# Reshaping a minibinder for a halobacterial polyketide cyclase/dehydrase

The target is a polyketide cyclase/dehydrase from Halobacteria.

Target sequence: MPKTFGWLVGTREPVAGAVGVGVGRYRRRPPPSTVPNRCGVTLTGLERVGGGMQTVTVSRRVDAPPEQVRAAMDDLEAFMLAAGFTEVTVEGEAMHLENQVGLATVTLDLRLVEREADLAYEQADGFFETMDTEYRVEPVDGGSEITATTDFELDVALVGQVLDATVIKRQRRHELESQFDWLEDRFA

Starting binder: MKKKLTDKEIVEKLKETFKETYAELAKLDEENKGVDAEDIDEETFQKMVMYYAQMAKAVKKLRKQ

Predicted structure:
């Protein structure tokens, strides 16, 4: 635990070397052709109650064979720190994660699970009502394609009142893409 | 046996305990009405996540009473 990354919201922009290059700084997609907005989210939650399962899937090509990519992901402390957590503790099949967001600390206790994926974990306790994440590494011409899928539910008391699940989906996507940036940088 | 709070009671306690946070979230929500979550500026987005984290922690505590 000698390294802690401090991300402070609402202060000066952090000065980081090559970290975060290419993530969240570019518009890679055209805007949706319809009127996508959050006007449909209601505070009563009658039609959107229950924190229905939310899913985020991201993929990335990395110029390294699958065995090397899997070995890099096996450095769990570094891999989870790459997602932007400010503290990661790994003990056996358990991981304790903290993320300092401004004055708040988000905590997650995760458990590694055995599945048909190359790496999988689920929340034992923490921010979400439920959360599962799986990573798959597959060979492609000249490298690997990594796919991460995370599924989560949020507490109904949060979703039905003020929380917009799409904000949390954005955070999850950013975290996964940051892990993929770390893998790319490692094999650049 | 102490009775567990209902979801509605938890929401009402959050509104009372976190009046300023709730008001700020409502203000940010209104200011960004019709904006896709991916298009919200980074500073506002981080504030939303921070406020969500504060309330999520409180909900966890209230459910364990």

All structures and binding changes described here are computed by a model, not measured.

## The binder's loop and the helices around it

The first mutant pairs D7S with Q46E. Binder Asp7, in helix 1, rests against target Val156, and Gln46, in helix 3, against target Val9. Predicted binding is about the same, so the starting design remains the current lead. The binder shifts, with Ser7 only grazing the target and Glu46 finding no steady partner, which suggests that neither original contact is essential.

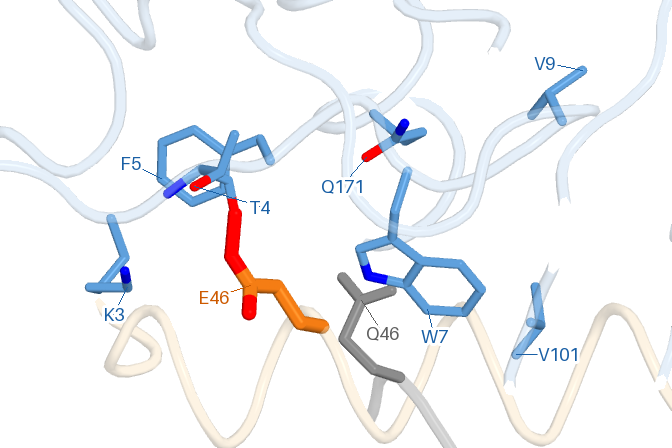
The Q46E swap near target Val9, Val101 and Gln171, with the old side chain gray, the new one orange and target residues blue. Throughout, dashed lines are the polar contacts of just the one model drawn; some don't hold up in repeat predictions, and the text doesn't count them.

Next come D29I and F45H. Asp29, in helix 2, forms a salt bridge with target Arg38, while Phe45, in helix 3, lies against target Val167, Arg170 and Gln171. This mutant is a comparable predicted binder and is not kept. Ile29 trades the bridge for packing on Val162 and Leu163. His45, also a flat ring, keeps phenylalanine's partners and hydrogen-bonds to Gln171.

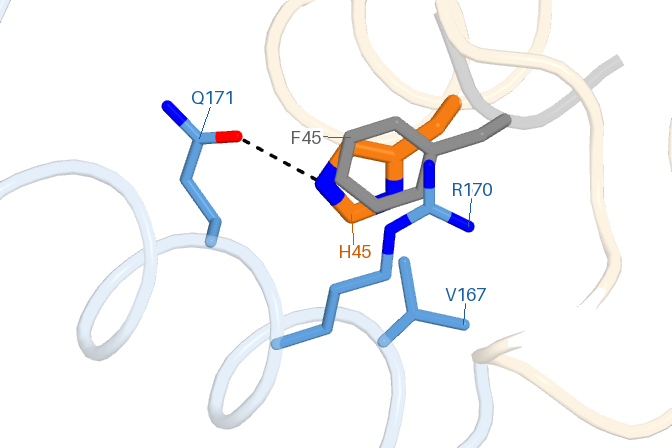
F45H beside target Val167, Arg170 and Gln171.

D36M, E38D and Q46T alter the loop before helix 3 and the Val9 contact. Binder Asp36 hardly reaches the target, but Glu38 lies against target Arg170 and pairs with Arg173. The result is a poorer predicted binder. Met36 and Thr46 offer little contact, and Asp38 merely brushes Arg170. Aspartate keeps the charge but may be too short to use it.

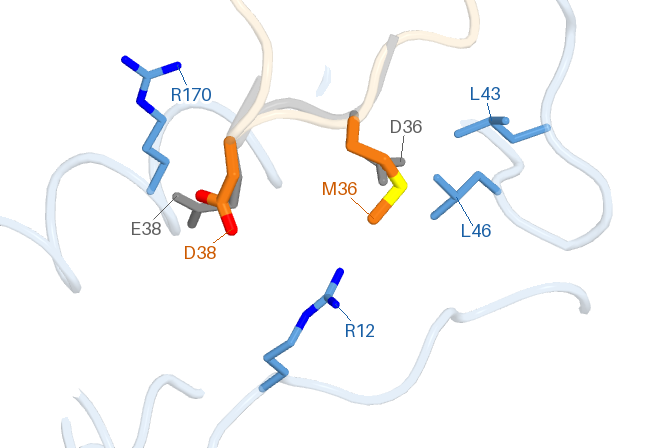
E38D and D36M, with the old binder overlaid on the new pose and target Arg12, Leu43, Leu46 and Arg170 drawn.

D29E and F45L revisit the Arg38 bridge and the ring on Val167, joined by A56L, where a helix 3 alanine touches target Phe127. This too is a poorer predicted binder. Leu56 adds target Val159, but Glu29 forms no bridge and Leu45 holds only Val167. Leucine may cover this stretch of target helix less well than a ring does.

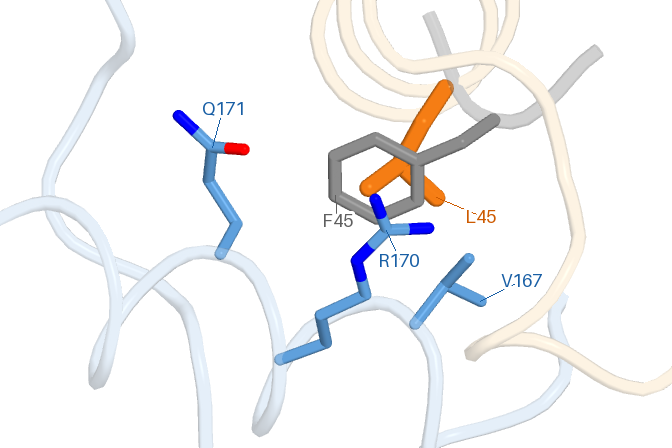
F45L with target Val167, Arg170 and Gln171.

Another mutant combines E38Q, E43S and V59H. Binder Glu38 meets target Arg170 and Arg173, Glu43 skims Val9, and Val59, late in helix 3, sits on Asp155 and Leu158. It is a much poorer predicted binder. His59 gains a hydrogen bond to Asp155, but neutral Gln38 cannot form a salt bridge and Ser43 has no steady contact. Either the lost charge or the bulkier histidine could be behind the shifted pose.

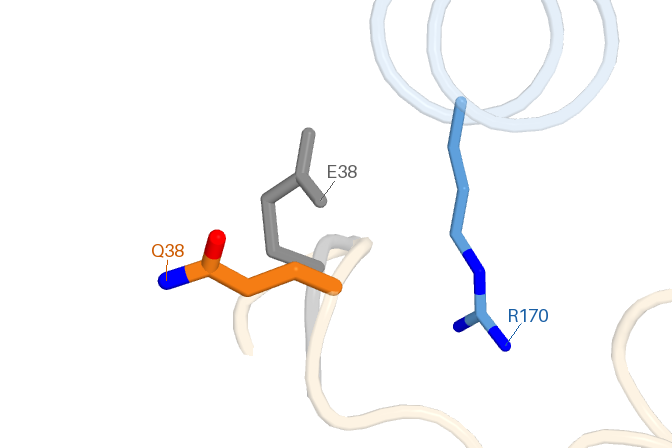
E38Q near target Arg170, with the old binder overlaid on the new pose.

A37D, D39F and M50T follow. Binder Ala37 nestles against target Thr166 and Val167 while its backbone bonds to Arg170, Asp39 just reaches Arg170, and Met50 spans Val101, Gly102 and Leu103. The combination is a far poorer predicted binder. Asp37 loses Val167, Phe39 finds no partner, and Thr50 packs only on Val101, though it also bonds to that backbone. Reduced nonpolar packing is a plausible cause.

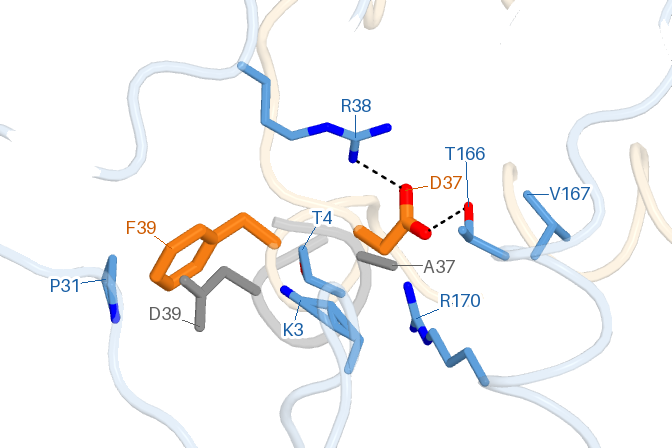
A37D and D39F near target Thr166, Val167 and Arg170.

V35L, D36E and A37I all fall in the binder's loop, where Val35 and Asp36 scarcely touch the target and Ala37 sits by Thr166, Val167 and Arg170. Again the mutant is a much poorer predicted binder. The binder moves onto different surfaces: Glu36 pairs with target Arg28, Ile37 meets Val9, and Leu35 has no steady contact. As with aspartate, a side chain larger than alanine may fit badly at 37.

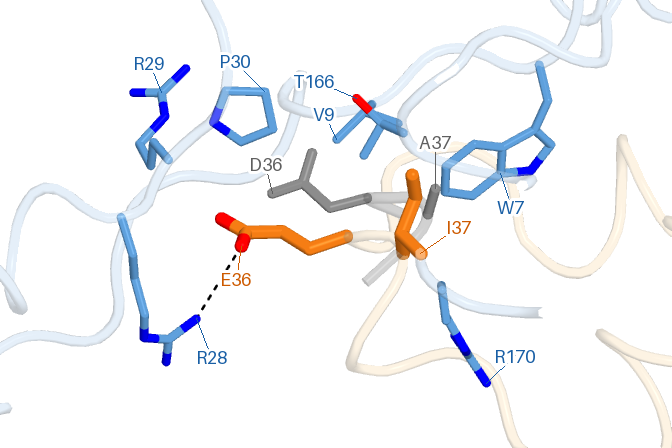
A37I and D36E, with the old binder overlaid on the new pose and target Val9, Arg28, Thr166 and Arg170 drawn.

## Helix 3 and the target's Phe127 and Asp155 loops

E16K changes a helix 1 residue with no steady contact, D29T replaces the partner of target Arg38, and V59I enlarges the side chain on target Asp155 and Leu158. The mutant is an equivalent predicted binder, so the starting design stays. Lys16 remains free, Ile59 keeps valine's partners, and Thr29 packs on Val162 and bonds to its backbone. The Arg38 bridge again looks replaceable.

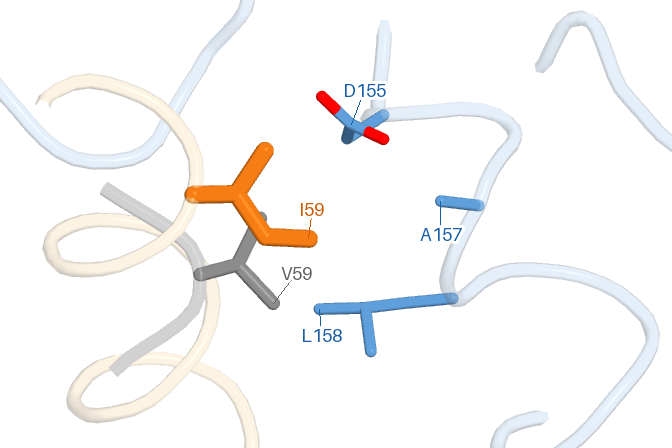
V59I beside target Asp155, Ala157 and Leu158.

D29N and A56R act on the same bridge and on the small side chain facing target Phe127. Together they make a better predicted binder, which becomes the current lead. Asn29 packs on target Val162 and Leu163 and bonds to the backbone of Asp164. Arg56 bonds to the backbone of Gly126, Phe127 and Phe128 and forms salt bridges with Glu129 and Asp155. A long, positive hydrogen-bond donor seems well matched to this acidic site, although the two swaps share the credit.

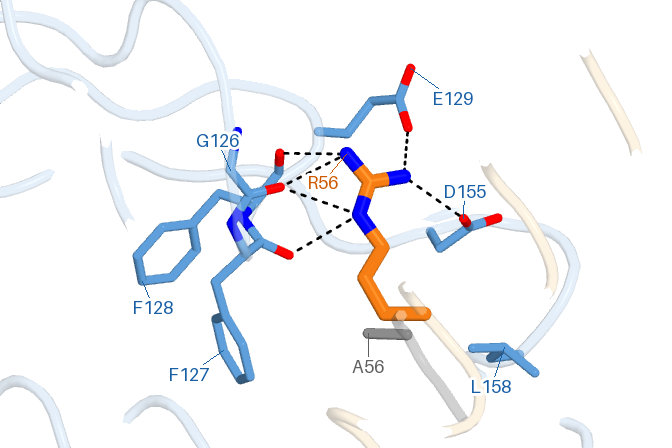
A56R among target Gly126, Phe127, Phe128, Glu129 and Asp155.

On this lead, E16K and F45H return alongside Q54M. Binder Glu16 has no steady partner, Phe45 covers target Val167, Arg170 and Gln171, and Gln54 skims Leu103 and Ala104. This is a better predicted binder, and all three swaps carry forward. His45 keeps the ring's packing and bonds to the backbone of Val167, while Lys16 and Met54 make little or no contact. The new bond may help, but F45H also appeared in an earlier mutant that brought no gain.

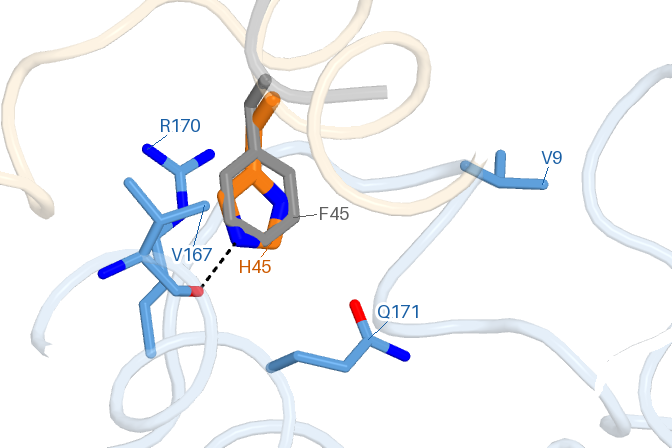
F45H with target Val167, Arg170 and Gln171.

F18N, M55L and V59A come next. Binder Phe18 has no steady target contact, Met55 leans on target Leu158, and Val59 touches Asp155 and Leu158. The mutant is a better predicted binder and takes over as the current lead. Asn18 stays clear of the target, Leu55 keeps Leu158, and Ala59 only grazes Asp155, while binder Lys60 gains a bond to the backbone of Gly126. These modest changes do not clearly explain the gain.

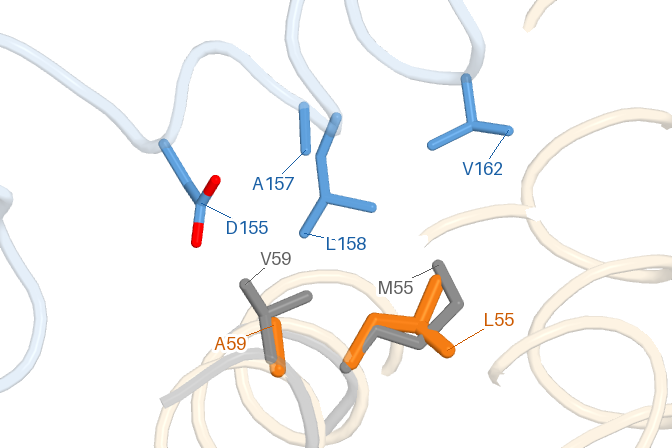
M55L and V59A near target Asp155, Leu158 and Val162.

## Contacts along the target's Ala157 to Gln171 stretch

L25G removes a helix 2 side chain resting on target Val162, and Q46V replaces a glutamine that now just brushes Val101. Predicted binding is essentially unchanged, and the current lead stays. Gly25 nearly loses Val162, but Val46 packs on Val101, and binder Tyr22 and Asn29 gain hydrogen bonds around target Gln161. Gains and losses may cancel.

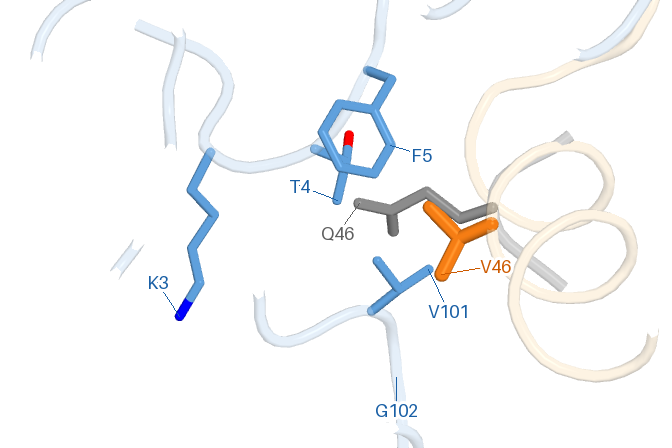
Q46V near target Val101 and Gly102.

Y22R and R63L change the helix 2 tyrosine on target Val162 and the helix 3 arginine paired with Asp155. They yield a poorer predicted binder. In a shifted pose, Arg22 bonds to the backbone of target Val159 and Leu63 merely skims Leu158. Each swap probably mismatches its site, putting charge by a nonpolar patch or hydrocarbon by an acid.

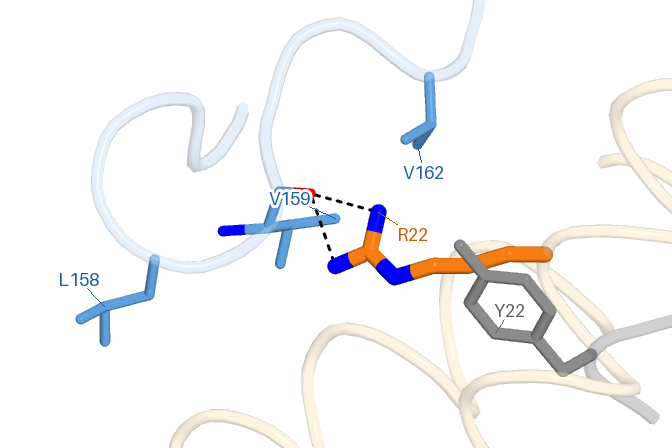
Y22R near target Leu158, Val159 and Val162, with the old binder overlaid on the new pose.

H45D, V49L and M50W cluster in helix 3, where His45 covers target Val167, Arg170 and Gln171, Val49 touches Val101, and Met50 spans Val101 to Leu103. This mutant is a far poorer predicted binder. Asp45 pairs with Arg170 but gives up the ring's packing, Leu49 moves to Gln171, and Trp50 extends to Ala104. Binder Ala37 also loses its backbone bond to Arg170. The new salt bridge apparently cannot offset the disturbed fit.

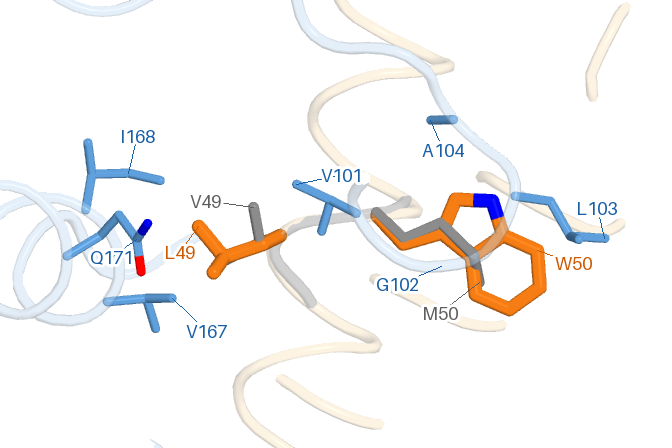
M50W and V49L near target Val101, Leu103, Ala104 and Gln171, with the old binder overlaid on the new pose.

E38T, H45Y and V49A alter the glutamate on target Arg170, the histidine beside it and the valine on Val101. Here too the result is a much poorer predicted binder. Thr38 hardly reaches Arg170, Tyr45 bonds to Gln171 but loses Arg170, and Ala49 leaves Val101. A looser hold on Arg170 may matter, and a ring at 45 is evidently no guarantee.

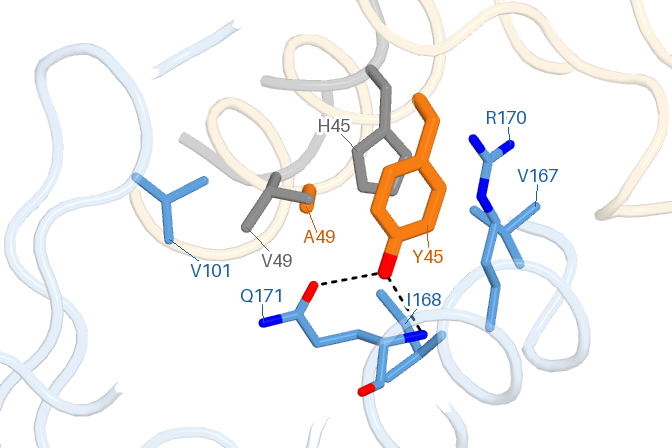
H45Y and V49A with target Val101, Val167, Arg170 and Gln171.

N29I, D39E and R56A replace the asparagine along target Val162 to Asp164, an aspartate grazing Arg170, and the arginine bridging Glu129 and Asp155. The mutant is a poorer predicted binder. Glu39 changes little, Ile29 keeps only Leu163, and Ala56 only Phe127. Since isoleucine at 29 was tolerated earlier, the loss of Arg56's polar network is the likelier cause.

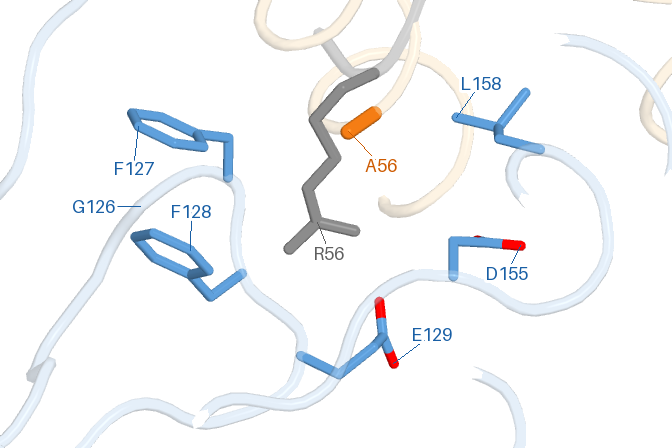
R56A beside target Gly126, Phe127, Phe128, Glu129 and Asp155.

D7E, D41E and L55A change binder residues that rest on target Ala157, skim Arg170 and pack on Leu158, respectively. The mutant is a similar predicted binder and is set aside. Glu7 touches Val156 but approaches the like charge of Asp155, Glu41 stays peripheral, and Ala55 still meets Leu158. These positions appear to have some latitude.

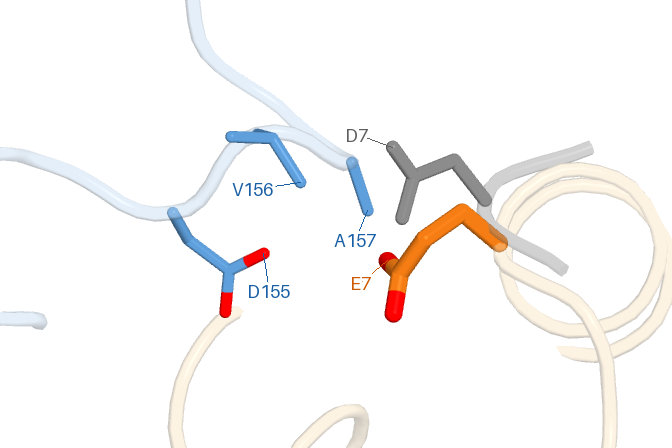
D7E near target Asp155, Val156 and Ala157, with the old binder overlaid on the new pose.

## The whole interface

The best design carries E16K, F18N, D29N, F45H, Q54M, M55L, A56R and V59A. It is a far better predicted binder than the start, with a confidently modelled interface.

Final binder: MKKKLTDKEIVEKLKKTNKETYAELAKLNEENKGVDAEDIDEETHQKMVMYYAMLRKAAKKLRKQ

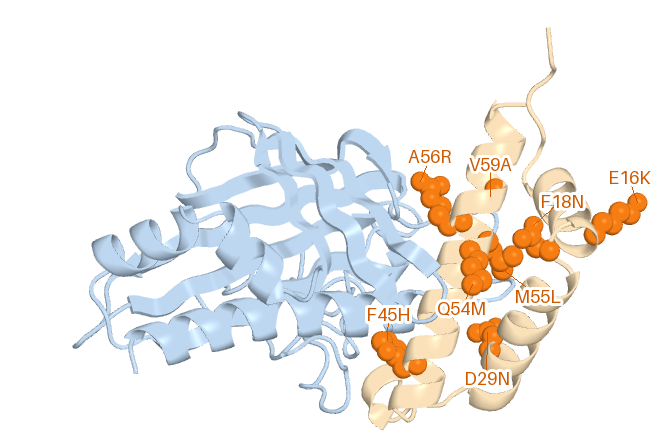
The final complex, with the target pale blue, the binder pale orange and side chains that differ from the start as orange spheres.

Around the target's acidic Asp125, Glu129 and Asp155, the predictions favor long, positive binder side chains: Arg56, supported by Lys60 and Arg63. At target Val167 and Arg170 they favor histidine or phenylalanine at 45, a small Ala37 with its backbone free to bond, and the acids Glu38 and Glu42.

The target's nonpolar patches call for matching surfaces from the binder: Val49 and Met50 near Val101, Tyr52 among Phe127, Leu154, Leu158 and Leu163, and Tyr22 on Val162. Asn29 adds packing and a backbone bond nearby, and alanine suffices at 59.

Every mutant combines swaps, so individual effects remain inferences. With that caution, the predictions argue against enlarging Ala37, shortening or neutralizing Glu38, changing Met50 to a much smaller or larger residue, and removing the arginines that face Asp155.